The target is phage protein GP46, from Bacteroidota.

Target sequence: MRYLVIDAAMSGTGIRNKYEGGYINPEDLSLSLAIRQRLNAWLSKYENEHYNNFADDNIINELDQEGKEIALMIKSELMVVKIEYFSDARLTTEII

Starting nanobody, numbered sequentially along the chain: EVQLVESGGGLVQAGGSLRLSCVASGIILKDNFAAWYRQPPGNERDWVATITTSFTVAADSVKGRFTVSRDNAKNTLYLQMNSLEPEDTATYYCWDDKADIWGQGTLVTVSS

This is the structural model for those sequences.
């Protein structure tokens, strides 16, 4: 059973091992192209907000909602995983 | 005995609609991760849509056309399928992560 965290840490891939550490290349999980593209676009948008010091609450709320949706899509494709979503902007965790 | 029973499949013309049902027995769906998957003829099983207590998501190929929902009083998961295309032809399965079991599936055939 993998235990994964979805986050938008700068220089990360969006997916990391909770206990073993380290970021995972989404291609190594055999995730669909659609999910990989959504994840990359989301990471890019979230990175812009890192540079803006997370100043716009509305943008952060939308990005965190999108991040949770991506996490649920990943869980749905992998099936036998545990996933948490971590908001880099708010430093909060949600179990998916 | 824990069972998931899919129904509602059939033959439909392109552009048409169907509503699939998945009735659970032996478990309660209320607080579970529940999802629809499909297996097109000769292909691997693909994820379609998922519902949790908080929100729903759907695969890009069906987003805007398919809606997953749940009736907790009837312990039933639904898939509303609109604007059906021949590529949607598949056996549709429901799955619940707590029980980790599949139903027997219900066949949907979409003709052009």
């Amino acid at each position: 059973m993998r235990y994964l965290v979805i986050d938008a840490a700068m220089s990360g891939t969006g997916i990391r091992n909770k206990y073993e550490g380290g970021y995972i290349n989404p291609e190594d999980l055999s995730l669909s192209l659609a999910i990989r593209q959504r994840l990359n676009a989301w990471l890019s948008k979230y990175e812009n907000e890192h540079y803006n010091n997370f100043a716009d609450d509305n943008i952060i709320n939308e990005l965190d909602q999108e991040g949770k949706e991506i996490a649920l899509m990943i869980k749905s494709e992998l099936m036998v995983v545990k996933i948490e979503y971590f908001s880099d902007a708010r430093l909060t965790t949600e179990i998916i | 005995e824990v069972q998931l029973v899919e129904s509602g499949g059939g033959l439909v013309q392109a552009g048409g609609s169907l509503r699939l049902s998945c009735v659970a027995s032996g478990i309660i769906l209320k607080d579970n991760f529940a999802a629809w998957y499909r297996q097109p003829p000769g292909n691997e099983r693909d994820w379609v849509a998922t519902i949790t207590t908080s929100f729903t998501v759907a695969a890009d190929s069906v987003k805007g056309r398919f809606t997953v929902s749940r009736d907790n009083a009837k312990n039933t998961l639904y898939l509303q399928m609109n604007s059906l295309e021949p590529e949607d032809t598949a056996t549709y399965y429901c799955w619940d992560d707590k029980a980790d079991i599949w139903g027997q599936g219900t066949l949907v055939t979409v003709s052009s």

Nothing here is measured in the lab: every structure and every effect on binding is a computed prediction.

The first mutant, T53E with K98D, is predicted to gain affinity for the target. Neither position, 53 in CDR2 or 98 in CDR3, holds a steady contact with the target before or after, so contacts don't explain the gain. The pair makes the nanobody more negative, and a longer-range electrostatic effect is one possibility. This becomes the working design.

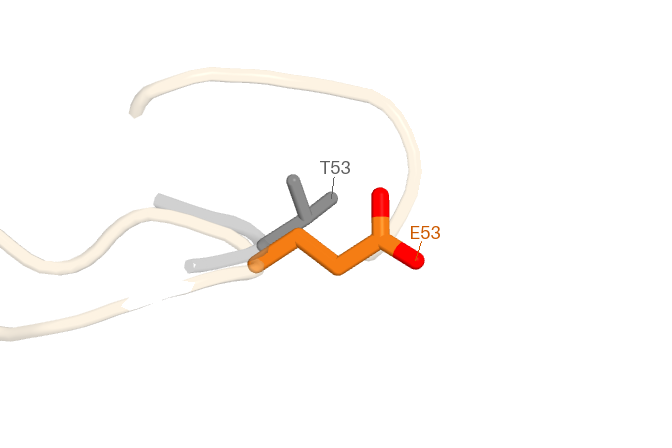
T53E, with no target residue near enough to draw; close-ups show the old side chain in gray, the new one in orange and target residues in blue. Here and below, any dashes link polar atoms that lie close in one sampled model; some don't hold up in repeat predictions, and the text doesn't count them.

By the model's reckoning, the F33Y and F55Y mutant is a weaker binder than the working design. Each replacement adds a hydroxyl to an interface ring. In CDR1, F33 lies against target L72, K75 and S76, whereas Y33 keeps L72, leaves the others and reaches I96. In CDR2, Y55 retains the old contacts with target K68, E69 and L72 and adds a hydrogen bond to the K68 backbone. Binder D60 also meets target A34. The new bond may not repay the cost of drawing polar groups out of water, and both replacements are dropped.

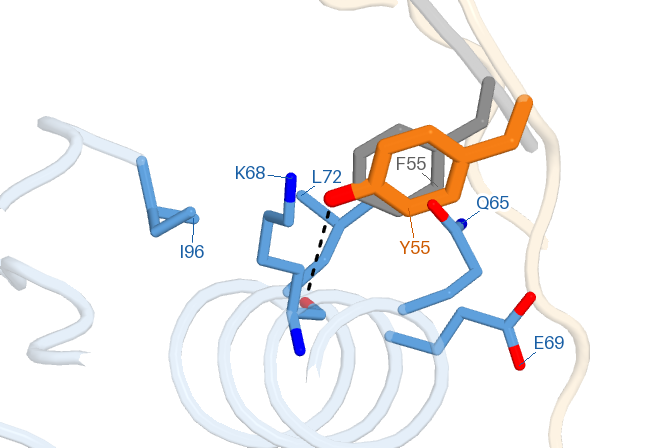
F55Y beside target Q65, K68, E69, L72 and I96.

With F33L and T50I, predicted binding goes down sharply. The model cannot place this mutant reliably, so there are no new contacts to read. What it gives up is the ring at 33 and the hydroxyl of T50, a CDR2 residue that touches target L72 while hydrogen bonding to target S76. Either loss could unsettle the fit against this helix. The working design stays as it is.

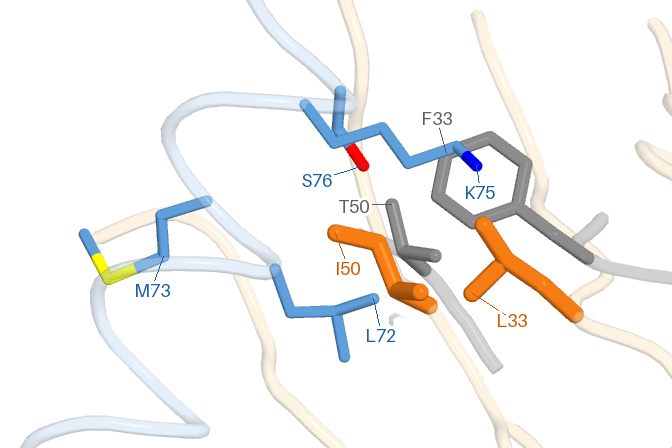
F33L and T50I with target L72, M73, K75 and S76.

After I28D and F55M, modelled binding is better than that of the working design. Position 28 in CDR1 has no lasting target contact in either form. M55 covers target K68, E69 and L72 just as the phenylalanine does, and binder D60 picks up target A34. A flexible methionine may settle over the carbon stretches of these side chains more easily than a rigid ring, though the added negative charge at 28 could equally be responsible. Both replacements are carried forward.

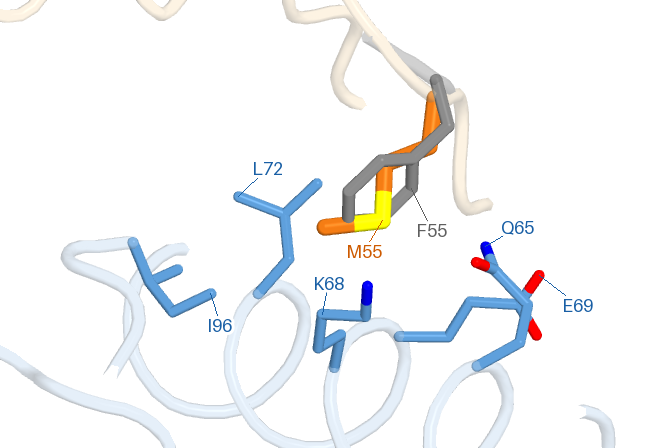
F55M among target Q65, K68, E69, L72 and I96.

The calculations indicate that T50I with D97Y strongly disfavors complex formation. I50 still touches target L72 and S76 but has no hydroxyl to bond with the serine. In CDR3, D97 forms a salt bridge with target K75, while Y97 merely leans on that lysine and hydrogen bonds to the backbone of target V81. Binder Y37, W47 and D60 also lose their contacts with target M79, E77 and A34, respectively. Giving up well-matched polar pairs seems to disturb the wider interface, and the mutant is set aside.

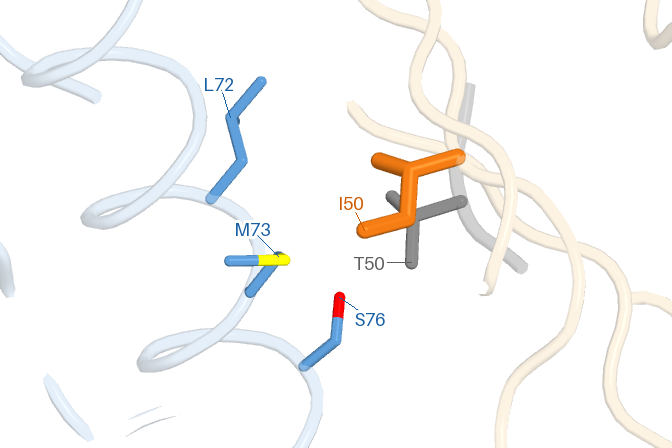
T50I facing target L72, M73 and S76.

The M55F and D97S mutant is expected to lose a great deal of affinity. The restored F55 meets the same target residues as methionine, K68, E69 and L72. S97, short and uncharged, loses the salt bridge to target K75 and finds no steady partner. That bridge is the more obvious suspect, although the return to phenylalanine may contribute. The working design keeps M55 and D97.

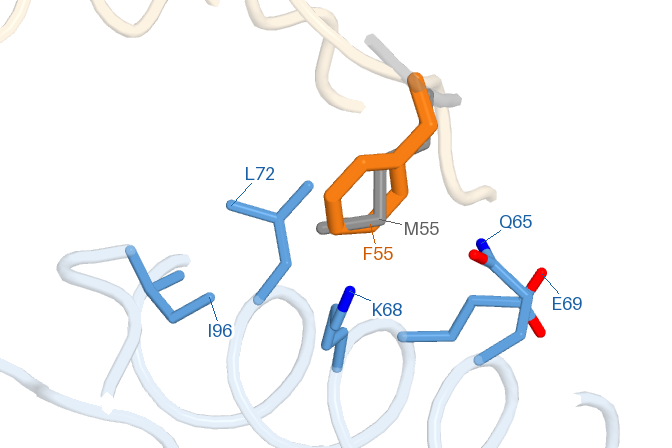
M55F next to target Q65, K68, E69, L72 and I96.

The model rates F33V with T50D a far weaker binder than the working design, and finds no trustworthy arrangement for the complex. Valine is much smaller than the ring that covers target L72, K75 and S76. Aspartate can accept a hydrogen bond, but at position 50 it would put a charge beside the greasy target L72. Lost coverage and a poorly solvated charge are both plausible causes. Neither replacement is kept.

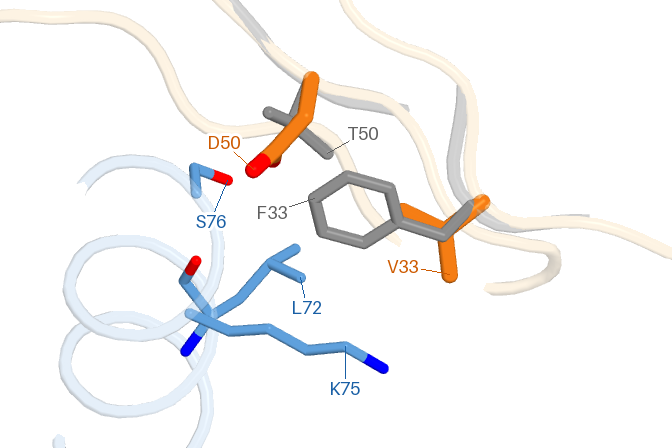
F33V and T50D laid onto the earlier design's pose, with target L72, K75 and S76.

For T52V with A58G, both in CDR2, predicted binding falls. V52 touches target L72 as the similarly sized threonine does, and position 58 only grazes target M73 as either alanine or glycine. Binder W47 loses contact with target E77. Glycine might loosen the backbone here, but the local contacts say little about the drop. The working design is unchanged.

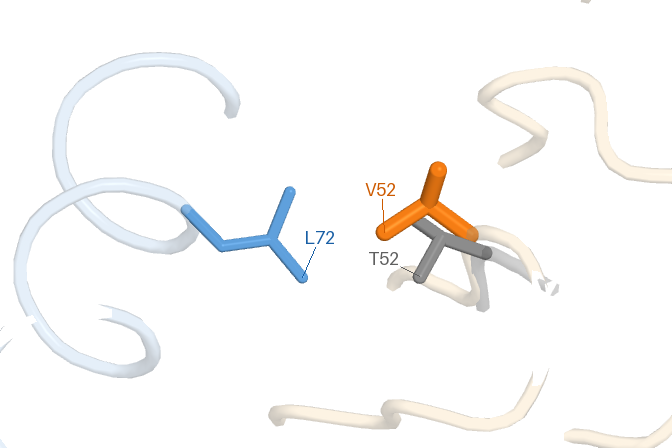
T52V alongside target L72.

Computed binding after F33Y and T52V is worse than that of the working design. This time Y33 keeps target L72, K75 and S76 and adds a hydrogen bond to S76, while V52 again touches only L72. The contacts offer no clear cause. Target S76 already bonds with binder T50 and, through its backbone, with binder Y37, so another partner may add little. This pair is dropped too.

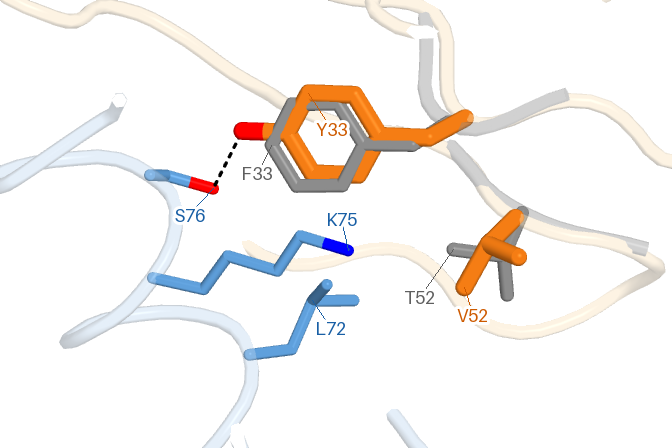
F33Y and T52V near target L72, K75 and S76.

According to the calculations, T52L with A99E favors complex formation. Where T52 meets only target L72, the longer leucine spans L72 and I96, extending the hydrophobic contact from the helix to the target's C-terminus. E99 in CDR3, like the alanine before it, has no steady partner. The extra nonpolar contact is an appealing explanation, but this mutant also adds negative charge, and the effects can't be separated. It becomes the working design.

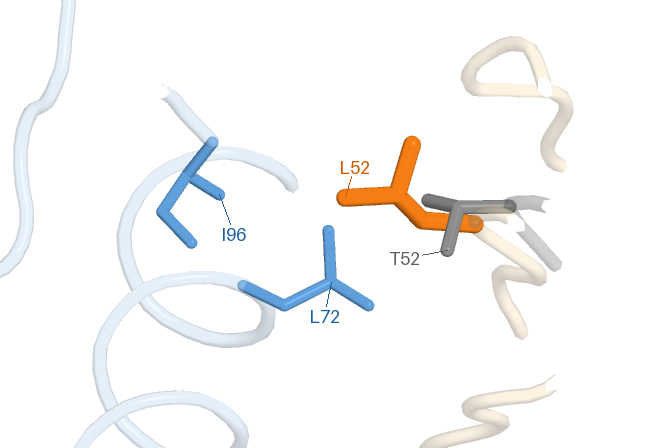
T52L with target L72 and I96.

The V57W and W95V mutant is predicted to lose much of its affinity, and its position on the target is uncertain. In the working design, V57 of CDR2 nestles against target E69, L72 and M73, while W95 of CDR3 rests on target M79. Tryptophan probably crowds the first site, and valine probably leaves a gap at the second. Both original residues stay.

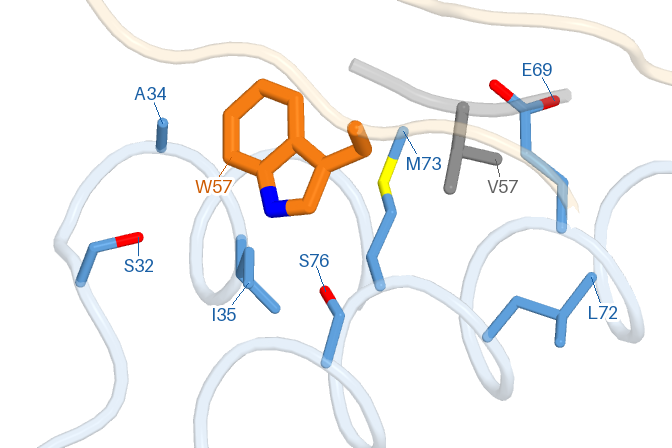
V57W amid target S32, A34, I35, E69, L72, M73 and S76.

In the model, L52N with D97L makes a weaker binder than the working design. The polar N52 keeps target L72 but loses I96, which binder F33 now touches. L97 cannot form the salt bridge with target K75 and only brushes target M79. Each side chain seems a poorer chemical match for its neighbors than the one it replaces, so neither is adopted.

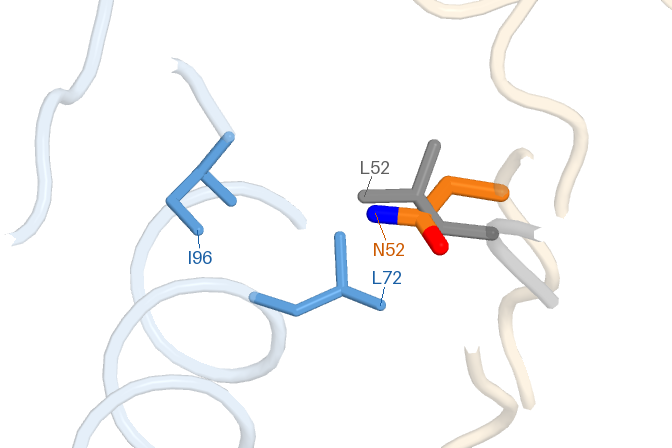
L52N beside target L72 and I96.

With L52Y and A58Y, expected binding goes down. Y52 holds on to target L72 and I96 and adds a hydrogen bond to the backbone of target I95. Y58, for all its size, makes only the same glancing contact with target M73 as alanine. No lost contact accounts for the result, though the rings may be harder to accommodate. The working design stands.

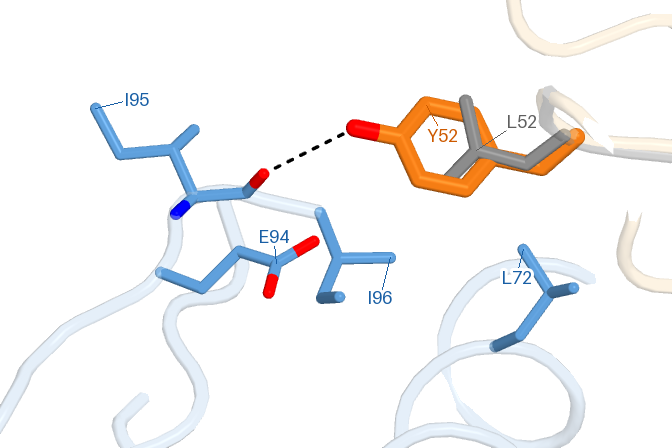
L52Y with target L72, E94, I95 and I96.

After F33Y and L52F, predicted binding is poorer than the working design's. Position 33 touches target L72 and K75 before and after, and position 52 likewise keeps target L72 and I96. With the partners unchanged, any explanation is tentative: the hydroxyl of Y33 finds no bond to the target, and a flat ring at 52 may fit less closely than branched leucine. Neither replacement goes forward.

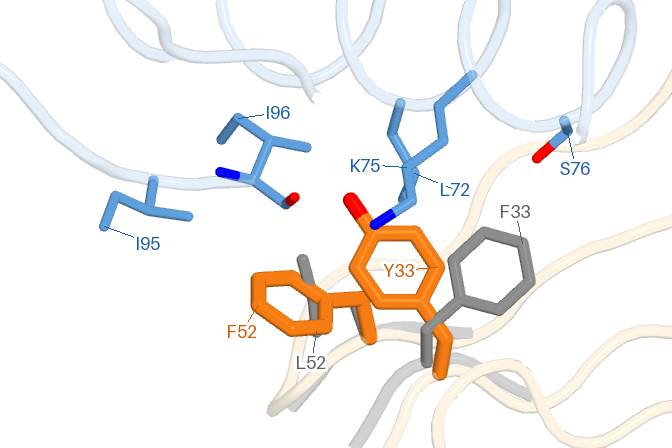
F33Y and L52F among target L72, K75, S76, I95 and I96.

The calculations suggest that L52F with V57P disfavors the complex. F52 again reaches target L72 and I96, and P57 keeps the valine's contacts with target E69, L72 and M73. Proline restricts the backbone and removes its amide hydrogen, which could strain CDR2, but the contacts themselves reveal no cause. The working design retains L52 and V57.

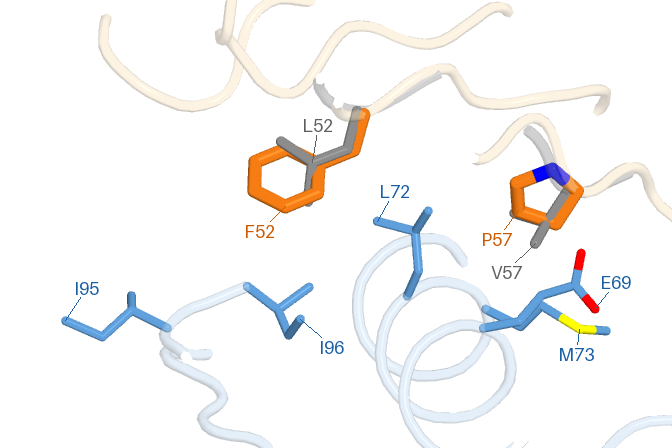
V57P and L52F against target E69, L72, M73, I95 and I96.

The L52Y and M55I mutant is expected to lose affinity. Y52 once more touches target L72 and I96 and bonds to the I95 backbone. I55 keeps target K68 and L72 but no longer meets E69, and binder T50 slips away from L72. Isoleucine is shorter than methionine and branches near the backbone, so it may cover the helix less well, although the tyrosine could share the blame. The mutant is discarded.

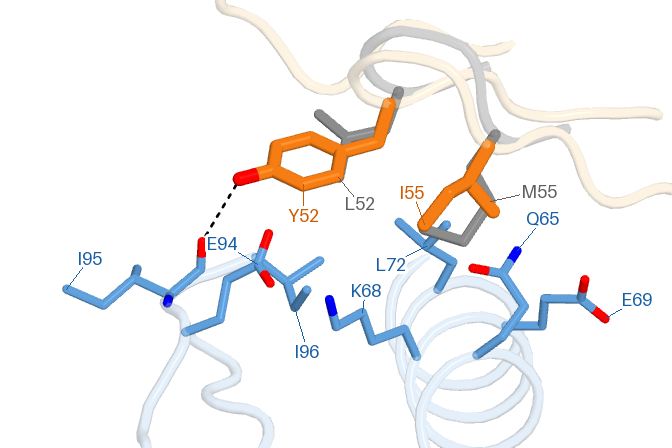
M55I and L52Y with target Q65, K68, E69, L72, E94, I95 and I96.

By the model's estimate, M55Y with A58Y is a much weaker binder than the working design. Y55 shifts along the target helix to Q65 and K68, giving up E69 and L72, while Y58 hardly engages target M73. Leaving L72 plausibly matters. However, tyrosine at 55 keeps that contact in the earlier F33Y and F55Y mutant, so the shift seems to depend on the surrounding sequence. Neither tyrosine is kept.

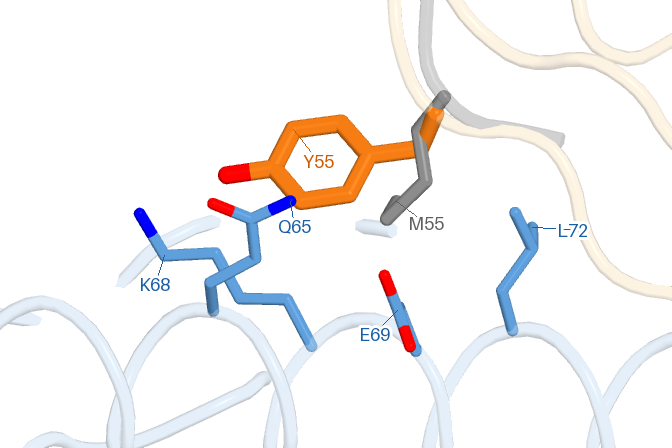
M55Y near target Q65, K68, E69 and L72.

For V57W with A58W, predicted binding drops steeply, and the model settles on no dependable binding mode. Adjacent tryptophans replace a compact valine, which fits against target E69, L72 and M73, and an alanine at the edge of M73. Both mutants carrying W57 behave this way, which suggests limited room there, though neither tests it alone. The working design is unaltered.

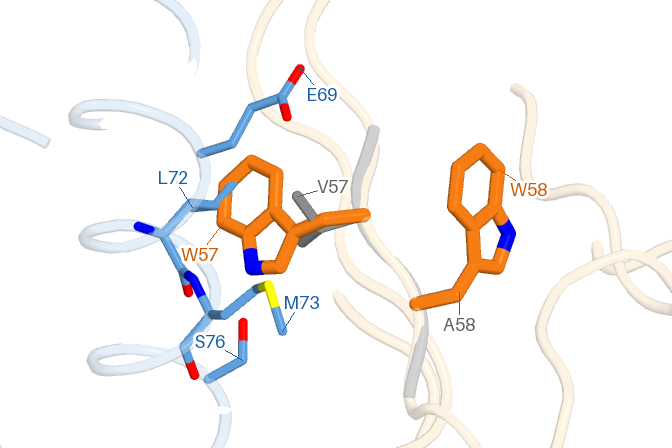
V57W and A58W laid onto the earlier design's pose, with target E69, L72, M73 and S76.

Modelled binding after T50S and V57A is worse than that of the working design. S50 preserves both the contact with target L72 and the hydrogen bond to target S76. A57 still touches L72 but falls short of target E69 and M73. An underfilled site at 57 is the likelier explanation, though the missing methyl at 50 may also count. Both replacements are rejected.

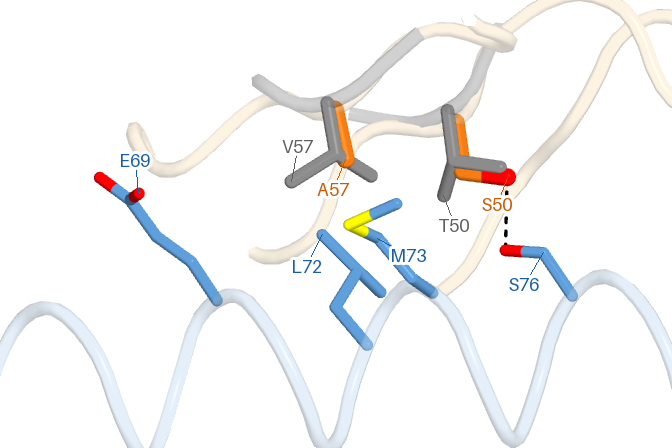
V57A and T50S facing target E69, L72, M73 and S76.

The best design overall carries I28D, T52L, T53E, F55M, K98D and A99E. It has a confidently modelled interface and is predicted to bind far better than the starting nanobody.

Final sequence: EVQLVESGGGLVQAGGSLRLSCVASGIDLKDNFAAWYRQPPGNERDWVATILESMTVAADSVKGRFTVSRDNAKNTLYLQMNSLEPEDTATYYCWDDDEDIWGQGTLVTVSS

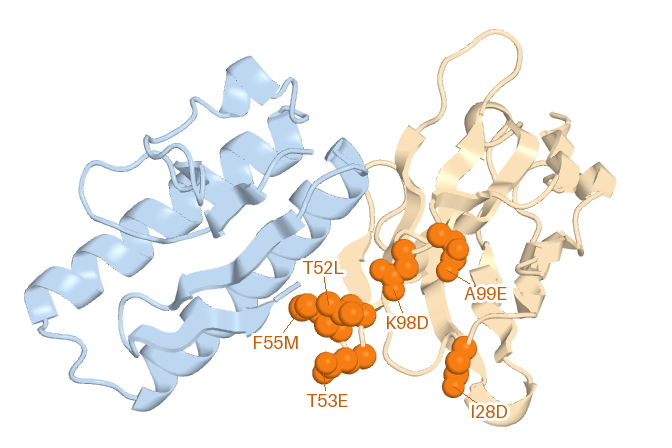
The whole final complex, with the target in pale blue, the binder in pale orange and the side chains that differ from the start as orange spheres.

For this target, the predictions favor a close nonpolar fit around L72 and its helix. On the binder, that means phenylalanine at 33 against target L72 and K75, leucine at 52 spanning L72 and I96, flexible methionine at 55 over K68, E69 and L72, and compact valine at 57 against E69, L72 and M73. Binder W47 covers target M73 and S76, while binder Y37, W95 and W102 surround target M79. Of these four, only W95 is varied, so their role is read mainly from the structure.

The favored polar contacts are a small hydroxyl side chain at binder 50, preferably threonine, bonding to target S76, and aspartate at binder 97 pairing with target K75. Binder Y37 also bonds to the S76 backbone. Every accepted mutant adds negative charge away from the main contacts, though binder E53 ends up near the like-charged target E94, so charge is only a tentative guide.

The predictions argue against removing the hydroxyl at binder 50 or the charge at 97, shrinking F33, or making 57 much larger or smaller. Mutants that introduce tyrosine at 33 or an aromatic ring at 52, 55 or 58 also fare worse, even when they gain a hydrogen bond. Since all replacements come in pairs, these preferences are inferences, firmest where the same pattern recurs.